The target is a ChsH2 C-terminal OB-fold domain-containing protein from Pseudomonadota.

Target sequence: MNTRPIAAGILTDEQPPHLIGGRDRETGRIVFPMPVGTEGEAFEPVPLARSGTIWSWTVQRFPPKSPPYAGPEPFEPYAVGYVELPGEVIVESRLTGFTFDQLDCGLPVQLTTVPFGTAADGAALHTYAFGPAA

Starting minibinder sequence: RRFSREVREALAYIFRKGQASFGIELPDDFDEAIREIRRLPESLRRLLEHLLDNVEAGGEVYYEYEGRTVRITRDSVEVR

Computed backbone of the complex, before any changes:
């Protein structure tokens, strides 16, 4: 598969991939994504768990102002989850492979990747998502 | 941010429920919490602002309270 991630430093290169979080060198607290620049000096990059549970979810029914909408036209409602990785951190993620009525708090989910458009040079892009647990 | 009292209380609960998991400390009061979100590290700020923007635009947020699922919209809080 000749796709590349929409952003560097989010997923490990291994297969299956892991999200890359940051572990605070002093406190051990885990954040996501791994902070970059000067802020990142306080953190050690760590691979995060691939499985988690839905802590909360949203249904986006209208284009938000802040982040650009990159989905199909006309706008299609989609689900965004706040996925709790056990003992680590809550990650905001698109949810894939569910109808809205299948979602519930505590639902097991697993990290995957989904297509996410095309780069200016024509390369297919992907990004992380969480979908049904195997 | 312009929400009814009951929606504001539900959103504030989500913030309090998430404090340990987000690795942050936010005030109990909704208006104070909103001001503090602007000072958070960028990734966490964007995450919380996306949640708030979604509700303000007419979307939905779902969370667990005492074994029940709660649905929040801009104008309502519904327990399922």
């Amino acid at each position: 598969m000749n796709t590349r991630p929409i952003a560097a430093g989010i997923l490990t290169d291994e297969q299956p991939p892991h999200l890359i979080g940051g572990r605070d060198r002093e406190t051990g607290r885990i954040v996501f994504p791994m902070p970059v620049g000067t802020e990142g000096e306080a953190f050690e990059p760590v691979p995060l768990a691939r499985s988690g549970t839905i802590w909360s979810w949203t249904v986006q029914r209208f284009p938000p102002k802040s982040p650009p909408y990159a989905g199909p036209e006309p706008f299609e409602p989609y689900a965004v989850g706040y996925v709790e990785l056990p003992g680590e951190v809550i990650v905001e993620s698109r949810l894939t492979g569910f109808t809205f009525d299948q979602l519930d708090c505590g639902l097991p989910v697993q990290l995957t990747t989904v297509p996410f458009g095309t780069a200016a040079d024509g390369a297919a892009l992907h990004t992380y998502a969480f979908g049904p647990a195997a | 941010r312009r929400f009814s009292r009951e929606v504001r209380e539900a959103l504030a609960y989500i913030f309090r429920k998430g404090q340990a998991s987000f690795g942050i400390e936010l005030p109990d009061d909704f208006d104070e919490a909103i001001r503090e979100i602007r000072r958070l590290p960028e990734s966490l700020r964007r995450l919380l602002e996306h949640l708030l923007d979604n509700v303000e635009a007419g979307g939905e947020v779902y969370y667990e309270y005492e074994g029940r699922t709660v649905r929040i919209t801009r104008d309502s809080v519904e327990v399922r």

All structures and binding effects here are computed rather than measured, so they may be mistaken.

## Variant 1: F22M

Is complex formation favoured or disfavoured by the binder mutation F22M?

Disfavoured, by prediction, so the starting design remains the current lead. In helix 1, F22 rests against target W55 and I90. Methionine meets target V89 instead, and binder S21 loses its hydrogen bond to target E84. A flexible chain may brace this arrangement less well than a ring.

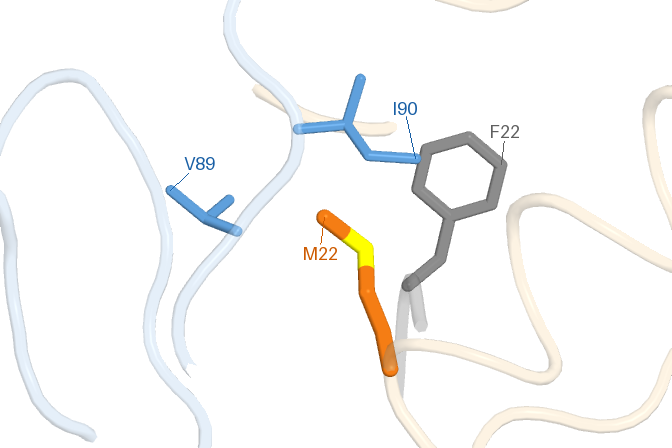
F22M beside target V89 and I90, with the old binder overlaid on the new pose (old side chain gray, new orange, target blue). Each close-up shows one of several predicted models, with close polar atoms joined by dashes; the text follows the consensus of the predictions, so the two can differ.

## Variant 2: K17M and G58K

Would K17M with G58K tighten or loosen the predicted grip?

Loosen it greatly. K17 in helix 1 lies against target W55, while the binder's loop residue G58 grazes target R61 and F62. The variant cannot be placed reliably, so contacts offer no explanation.

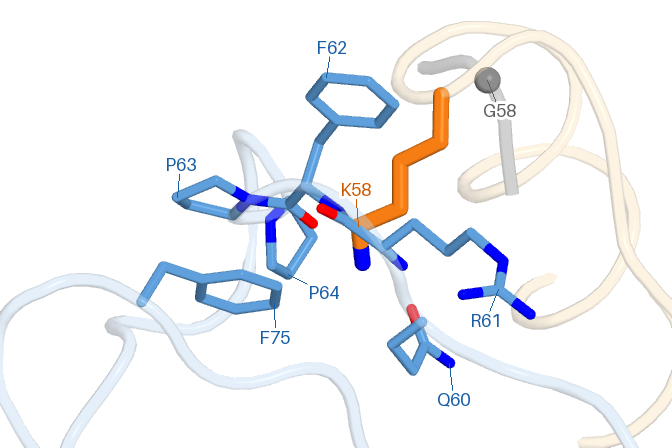
G58K overlaid on the earlier pose, near target Q60, R61 and F62.

## Variant 3: G18K and T69H

Is the G18K, T69H variant a poorer binder than the current lead?

Yes, it is predicted to be poorer. In helix 1, G18 only skims target W55, whereas lysine reaches target Y82. In strand 2, histidine keeps T69's hydrogen bond to target D104 but loses its packing against target W57. The binder also shifts, and neither mutation can be blamed alone.

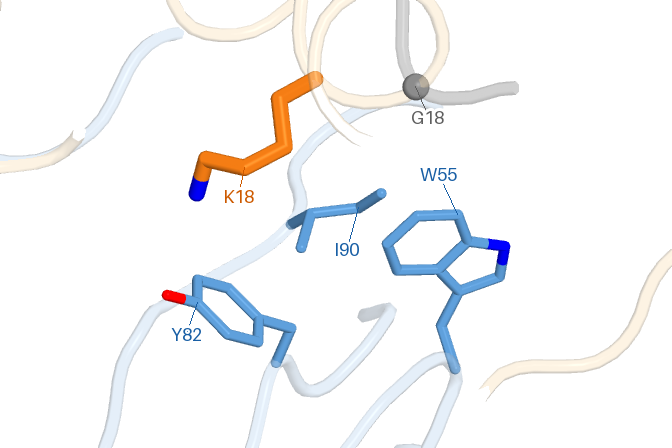
G18K among target W55, Y82 and I90.

## Variant 4: G58I and E60K

Compared with the current lead, do G58I and E60K improve binding?

No, predicted binding declines sharply. Both sit in one binder loop, where E60 pairs with the backbone of target V59 and forms a salt bridge with target R61. No dependable complex emerges. Lysine might repel that arginine, or isoleucine might strain a loop suited to glycine.

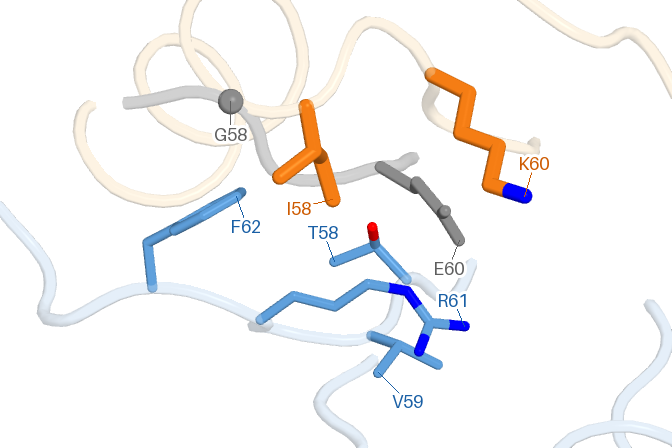
G58I and E60K near target V59, R61 and F62.

## Variant 5: K17E and Y62F

Do K17E and Y62F favour or disfavour complex formation?

They strongly disfavour it in the prediction. K17E reverses a charge beside target W55, and Y62F removes the hydroxyl from a strand 1 ring lying against target W57. With the variant's position uncertain, the cause stays open.

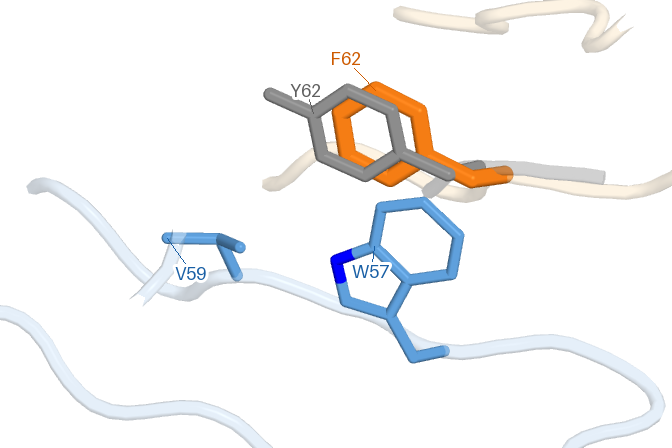
Y62F beside target W57 and V59.

## Variant 6: L51I and N54S

Would L51I with N54S tighten or loosen the grip?

Neither, the prediction suggests, and the current lead stays. Both lie in helix 3. Isoleucine preserves leucine's hydrophobic contact with target Y82. Where N54 leans on target Q60, serine hydrogen-bonds to it and touches target T58, apparently an even exchange.

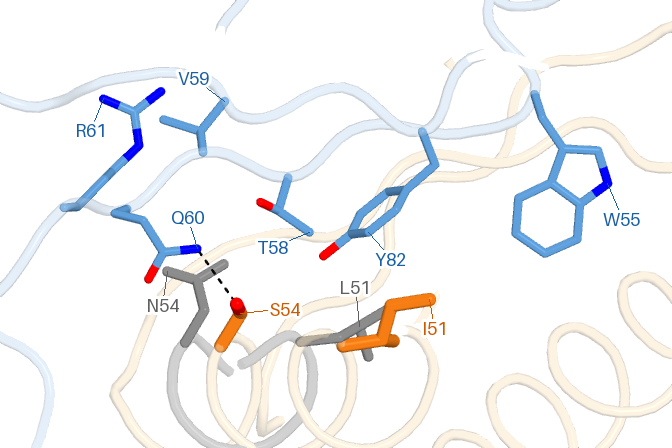
L51I and N54S with target T58, Q60 and Y82.

## Variant 7: Y62W and T69N

Does the Y62W, T69N variant bind more poorly than the current lead?

Yes, far more poorly, as computed. Binder Y62 and T69, on strands 1 and 2, both press against target W57. A larger ring and the loss of threonine's methyl group could spoil that fit, but there is no trustworthy pose to confirm this.

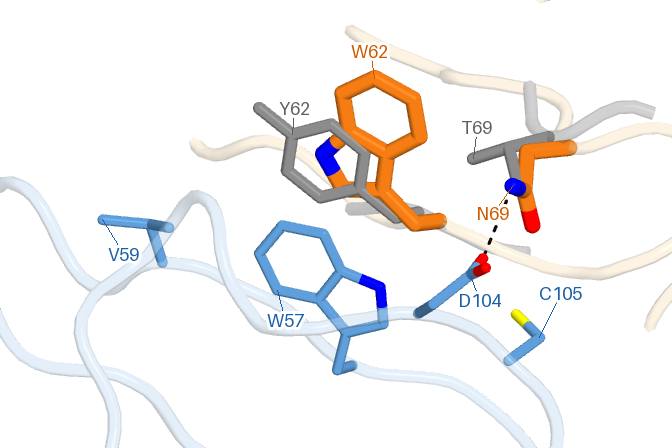
Y62W and T69N around target W57 and D104.

## Variant 8: E60Y

Does E60Y improve binding over the current lead?

No, predicted binding falls steeply. Tyrosine removes the loop's negative charge beside target R61, and the variant has no settled placement. Its bulky ring may fit poorly here, though no modelled contacts show why.

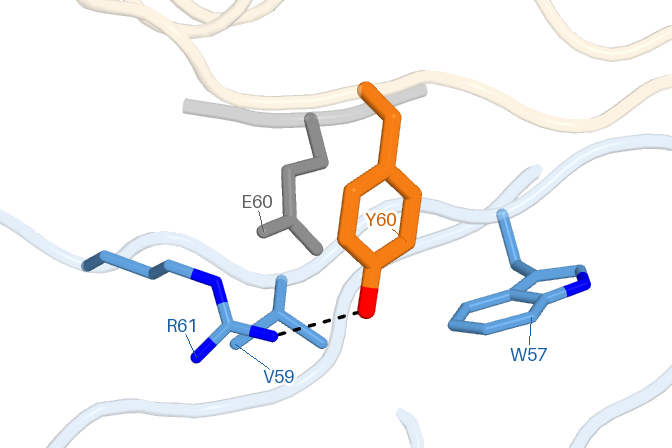
E60Y near target W57, V59 and R61.

## Variant 9: E60V

Is complex formation favoured or disfavoured by E60V?

Favoured, by prediction, and this variant becomes the current lead. The loop gives up its salt bridge to target R61, and its backbone hydrogen bond moves from target V59 to T58. The binder shifts: its Y13 meets target W55, its I14 reaches target Y82, and its S21 bonds to the backbone of target I90, while its F22 leaves target W55 and I90. The salt bridge thus seems dispensable, and the gain may come from the new seating.

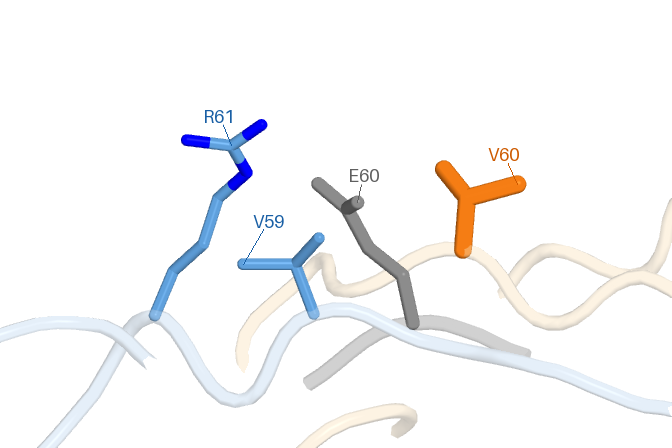
E60V beside target V59 and R61.

## Variant 10: L44R and H50I

Would L44R with H50I tighten or loosen the modelled grip?

Tighten it, and both helix 3 mutations join E60V in the current lead. Position 44 has no lasting target contact before or after. H50 touches target P64, whereas isoleucine settles against target Q60. Binder L47 gains target V80 and G81, and binder F22 gains target F32. Closer packing is a plausible cause, but neither mutation is tested alone.

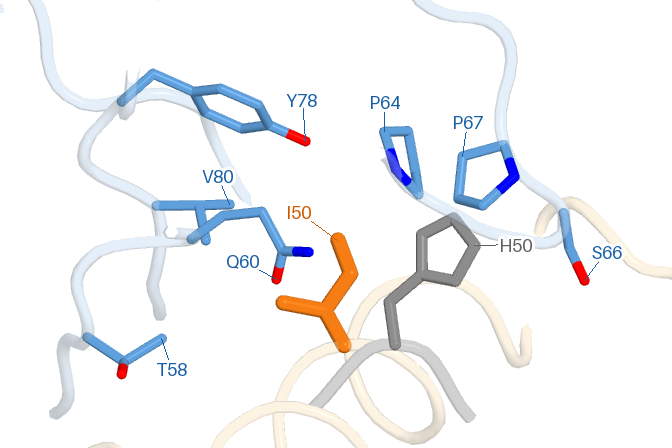
H50I among target Q60, P64 and V80.

## Variant 11: I14S and N54S

Is the I14S, N54S variant a poorer binder than the current lead?

Yes, it is predicted to be much poorer. In helix 1, I14 nestles against target W55 and Y82, while serine scarcely reaches the tryptophan. At binder position 54, serine keeps the hydrogen bond to target T58 but drops the one to the backbone of target V59. Since variant 6 tolerates N54S, lost hydrophobic packing is a reasonable suspect, although that comparison involves another pose and partner mutation.

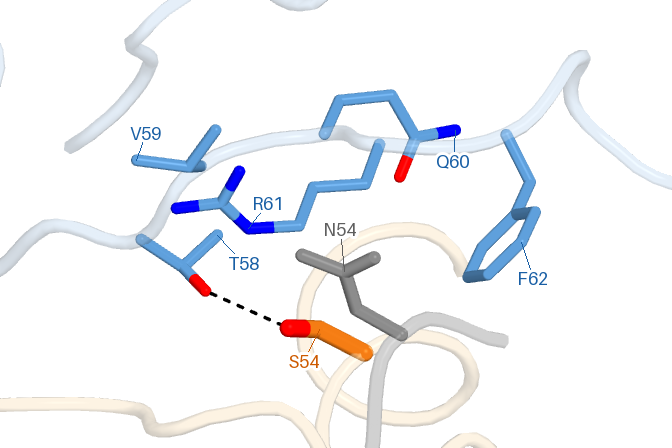
N54S near target T58, V59 and Q60.

## Variant 12: A57Y

Set against the current lead, does A57Y bind better?

No, predicted binding is on a par, and alanine stays. In helix 3, A57 sits against target F62, which tyrosine only brushes. Binder N54 also loses its bond to the backbone of target V59. The larger side chain appears to add no useful packing.

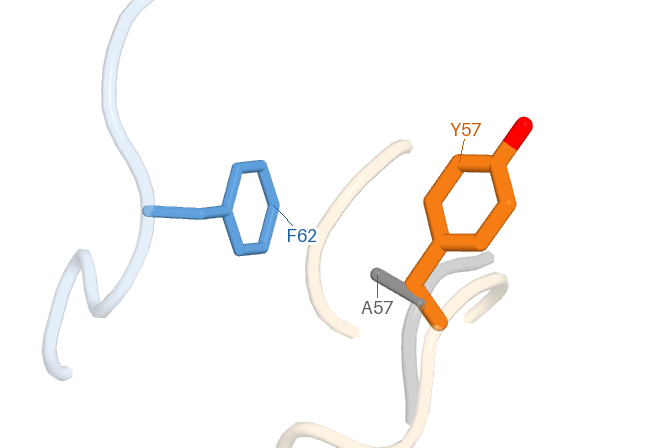
A57Y beside target F62.

## Variant 13: V61F

Does V61F favour or disfavour the complex?

It is predicted to disfavour it heavily. V61 in strand 1 lightly touches target S56, W57 and T58. Phenylalanine packs against that threonine, but binder S21 loses its backbone pairing with target F32, and binder F22 leaves target F32 and P33. Bulk on the strand may lever helix 1 away.

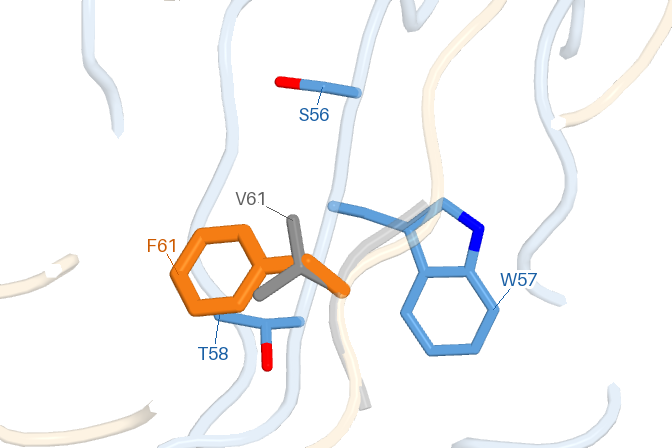
V61F against target S56, W57 and T58.

## Variant 14: L47I and N54Y

Would L47I with N54Y tighten or loosen the computed grip?

Loosen it considerably. In helix 3, L47 spans target V80, G81, Y82 and E92, of which isoleucine retains only E92. Tyrosine spreads over target T58, V59 and Q60 but lacks asparagine's hydrogen bond to T58. Either loss could outweigh the added packing.

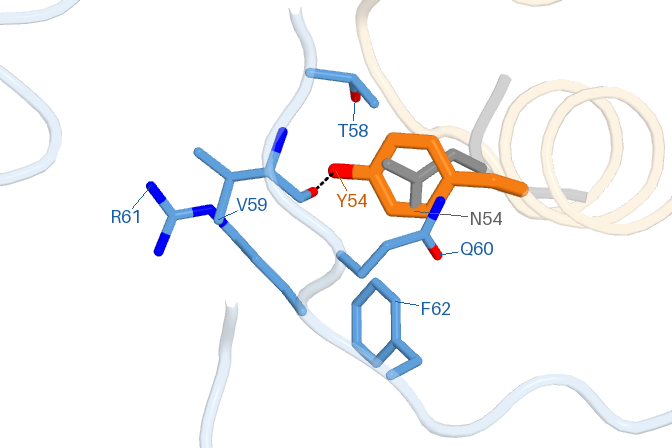
N54Y alongside target T58, V59 and Q60.

## Variant 15: G18V and L47V

Is the G18V, L47V variant a poorer binder than the current lead?

No, it is predicted to be equivalent, and it is not carried forward. Binder V18 packs against target Y82, which glycine hardly reaches. Binder V47 keeps leucine's partners and adds a backbone hydrogen bond to target E92. Losses elsewhere, including binder I14's contact with target Y82, may cancel these gains.

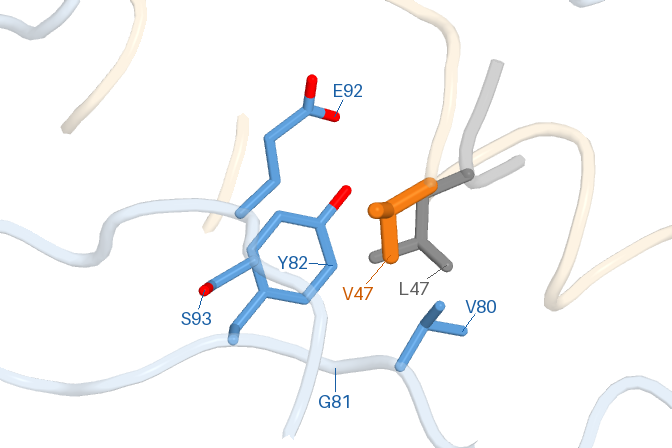
L47V with target V80, G81, Y82 and E92.

## Variant 16: N54D and V61Y

Relative to the current lead, is binding improved by N54D and V61Y?

No, expected binding drops sharply. Aspartate keeps the hydrogen bond to target T58 but loses that to the backbone of target V59, perhaps because it lacks asparagine's donor group. Tyrosine engages target S56, W57 and T58 more fully than valine, yet binder F22 again leaves target F32 and P33. This echoes V61F, though N54D may contribute.

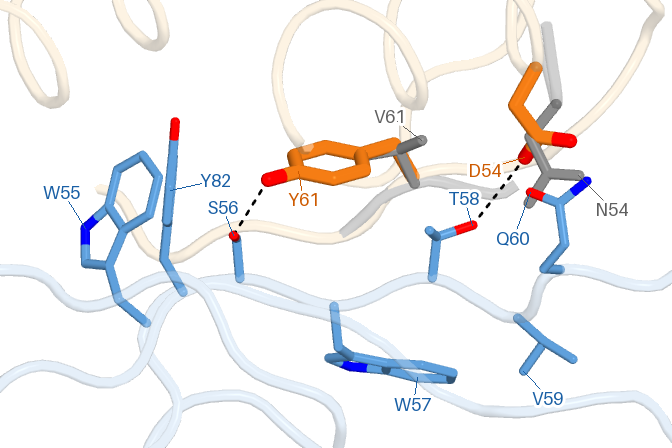
N54D and V61Y along target S56, W57, T58 and V59.

## Variant 17: L51R

Is complex formation favoured or disfavoured by L51R?

Disfavoured, as modelled. L51 in helix 3 rests on target T58. Arginine instead lies against target Y82 and hydrogen-bonds to it, while binder L47 loses target G81. The new bond may not repay the cost of placing a long, charged chain in a packed site.

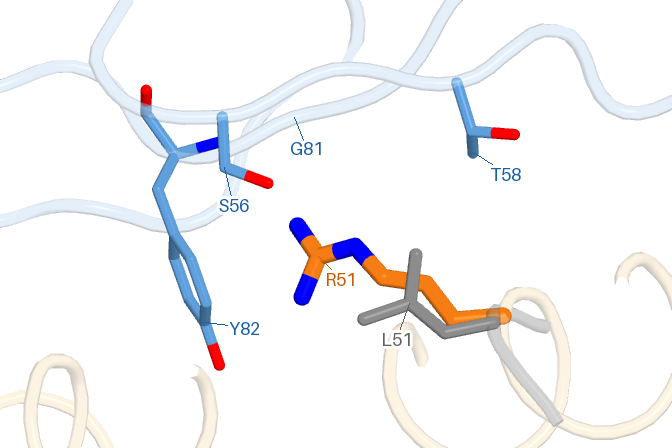
L51R near target T58, G81 and Y82.

## Variant 18: F22Q and V60E

Would F22Q with V60E tighten or loosen the predicted grip?

Tighten it, making this the current lead. Binder F22 contacts target F32, P33 and E92, whereas glutamine only skims that area, and neighbouring binder S21 gains target V89. The restored E60 keeps valine's backbone hydrogen bond to target T58 without recovering its old salt bridge. These contacts do not clearly explain the gain or say which mutation supplies it.

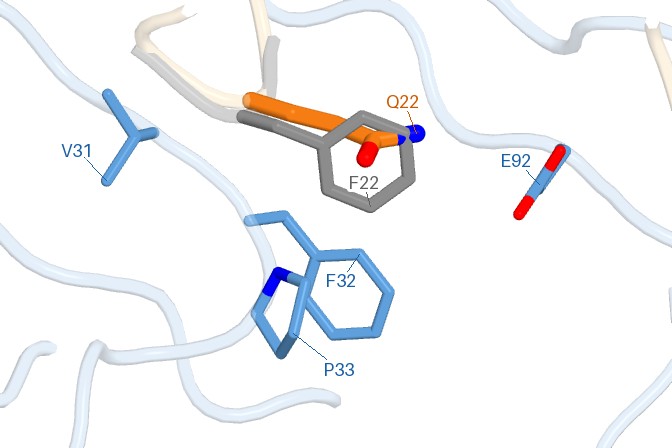
F22Q near target V31, F32, P33 and E92.

## The resulting design

Variant 18 is the best overall and is predicted to bind far better than the start. It carries F22Q, L44R and H50I, with position 60 back at glutamate.

Final sequence: RRFSREVREALAYIFRKGQASQGIELPDDFDEAIREIRRLPESRRRLLEILLDNVEAGGEVYYEYEGRTVRITRDSVEVR

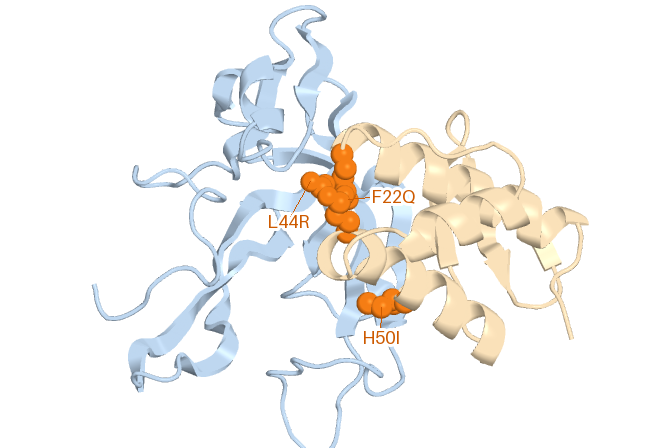
The whole final complex, with the target pale blue, the binder pale orange and side chains that differ from the start as orange spheres.

## What this target wants

The predictions favour a binder that covers the target's aromatic side chains and pairs with its backbone. On helix 1, Y13, hydrophobic I14 and long-chained K17 cover target W55, with I14 also reaching target Y82. Small, polar binder S21 bonds to the target backbone at F32 and I90. On strand 1, Y62 and E64 pair with the backbone of target W57 and W55, and the tyrosine also packs against W57.

On helix 3, the favoured pattern is aliphatic side chains at 47, 50 and 51, with a compact hydrogen-bonding residue at 54 facing target T58 and V59. Binder position 60 accepts valine or glutamate, and position 22 needs no ring in the final pose.

The predictions argue against aromatic bulk at binder positions 60 and 61 and against arginine at 51. Serine at 14 and replacements for binder G58 also look risky, though they appear only in paired mutations. New local contacts deserve caution whenever they cost contacts elsewhere on the interface.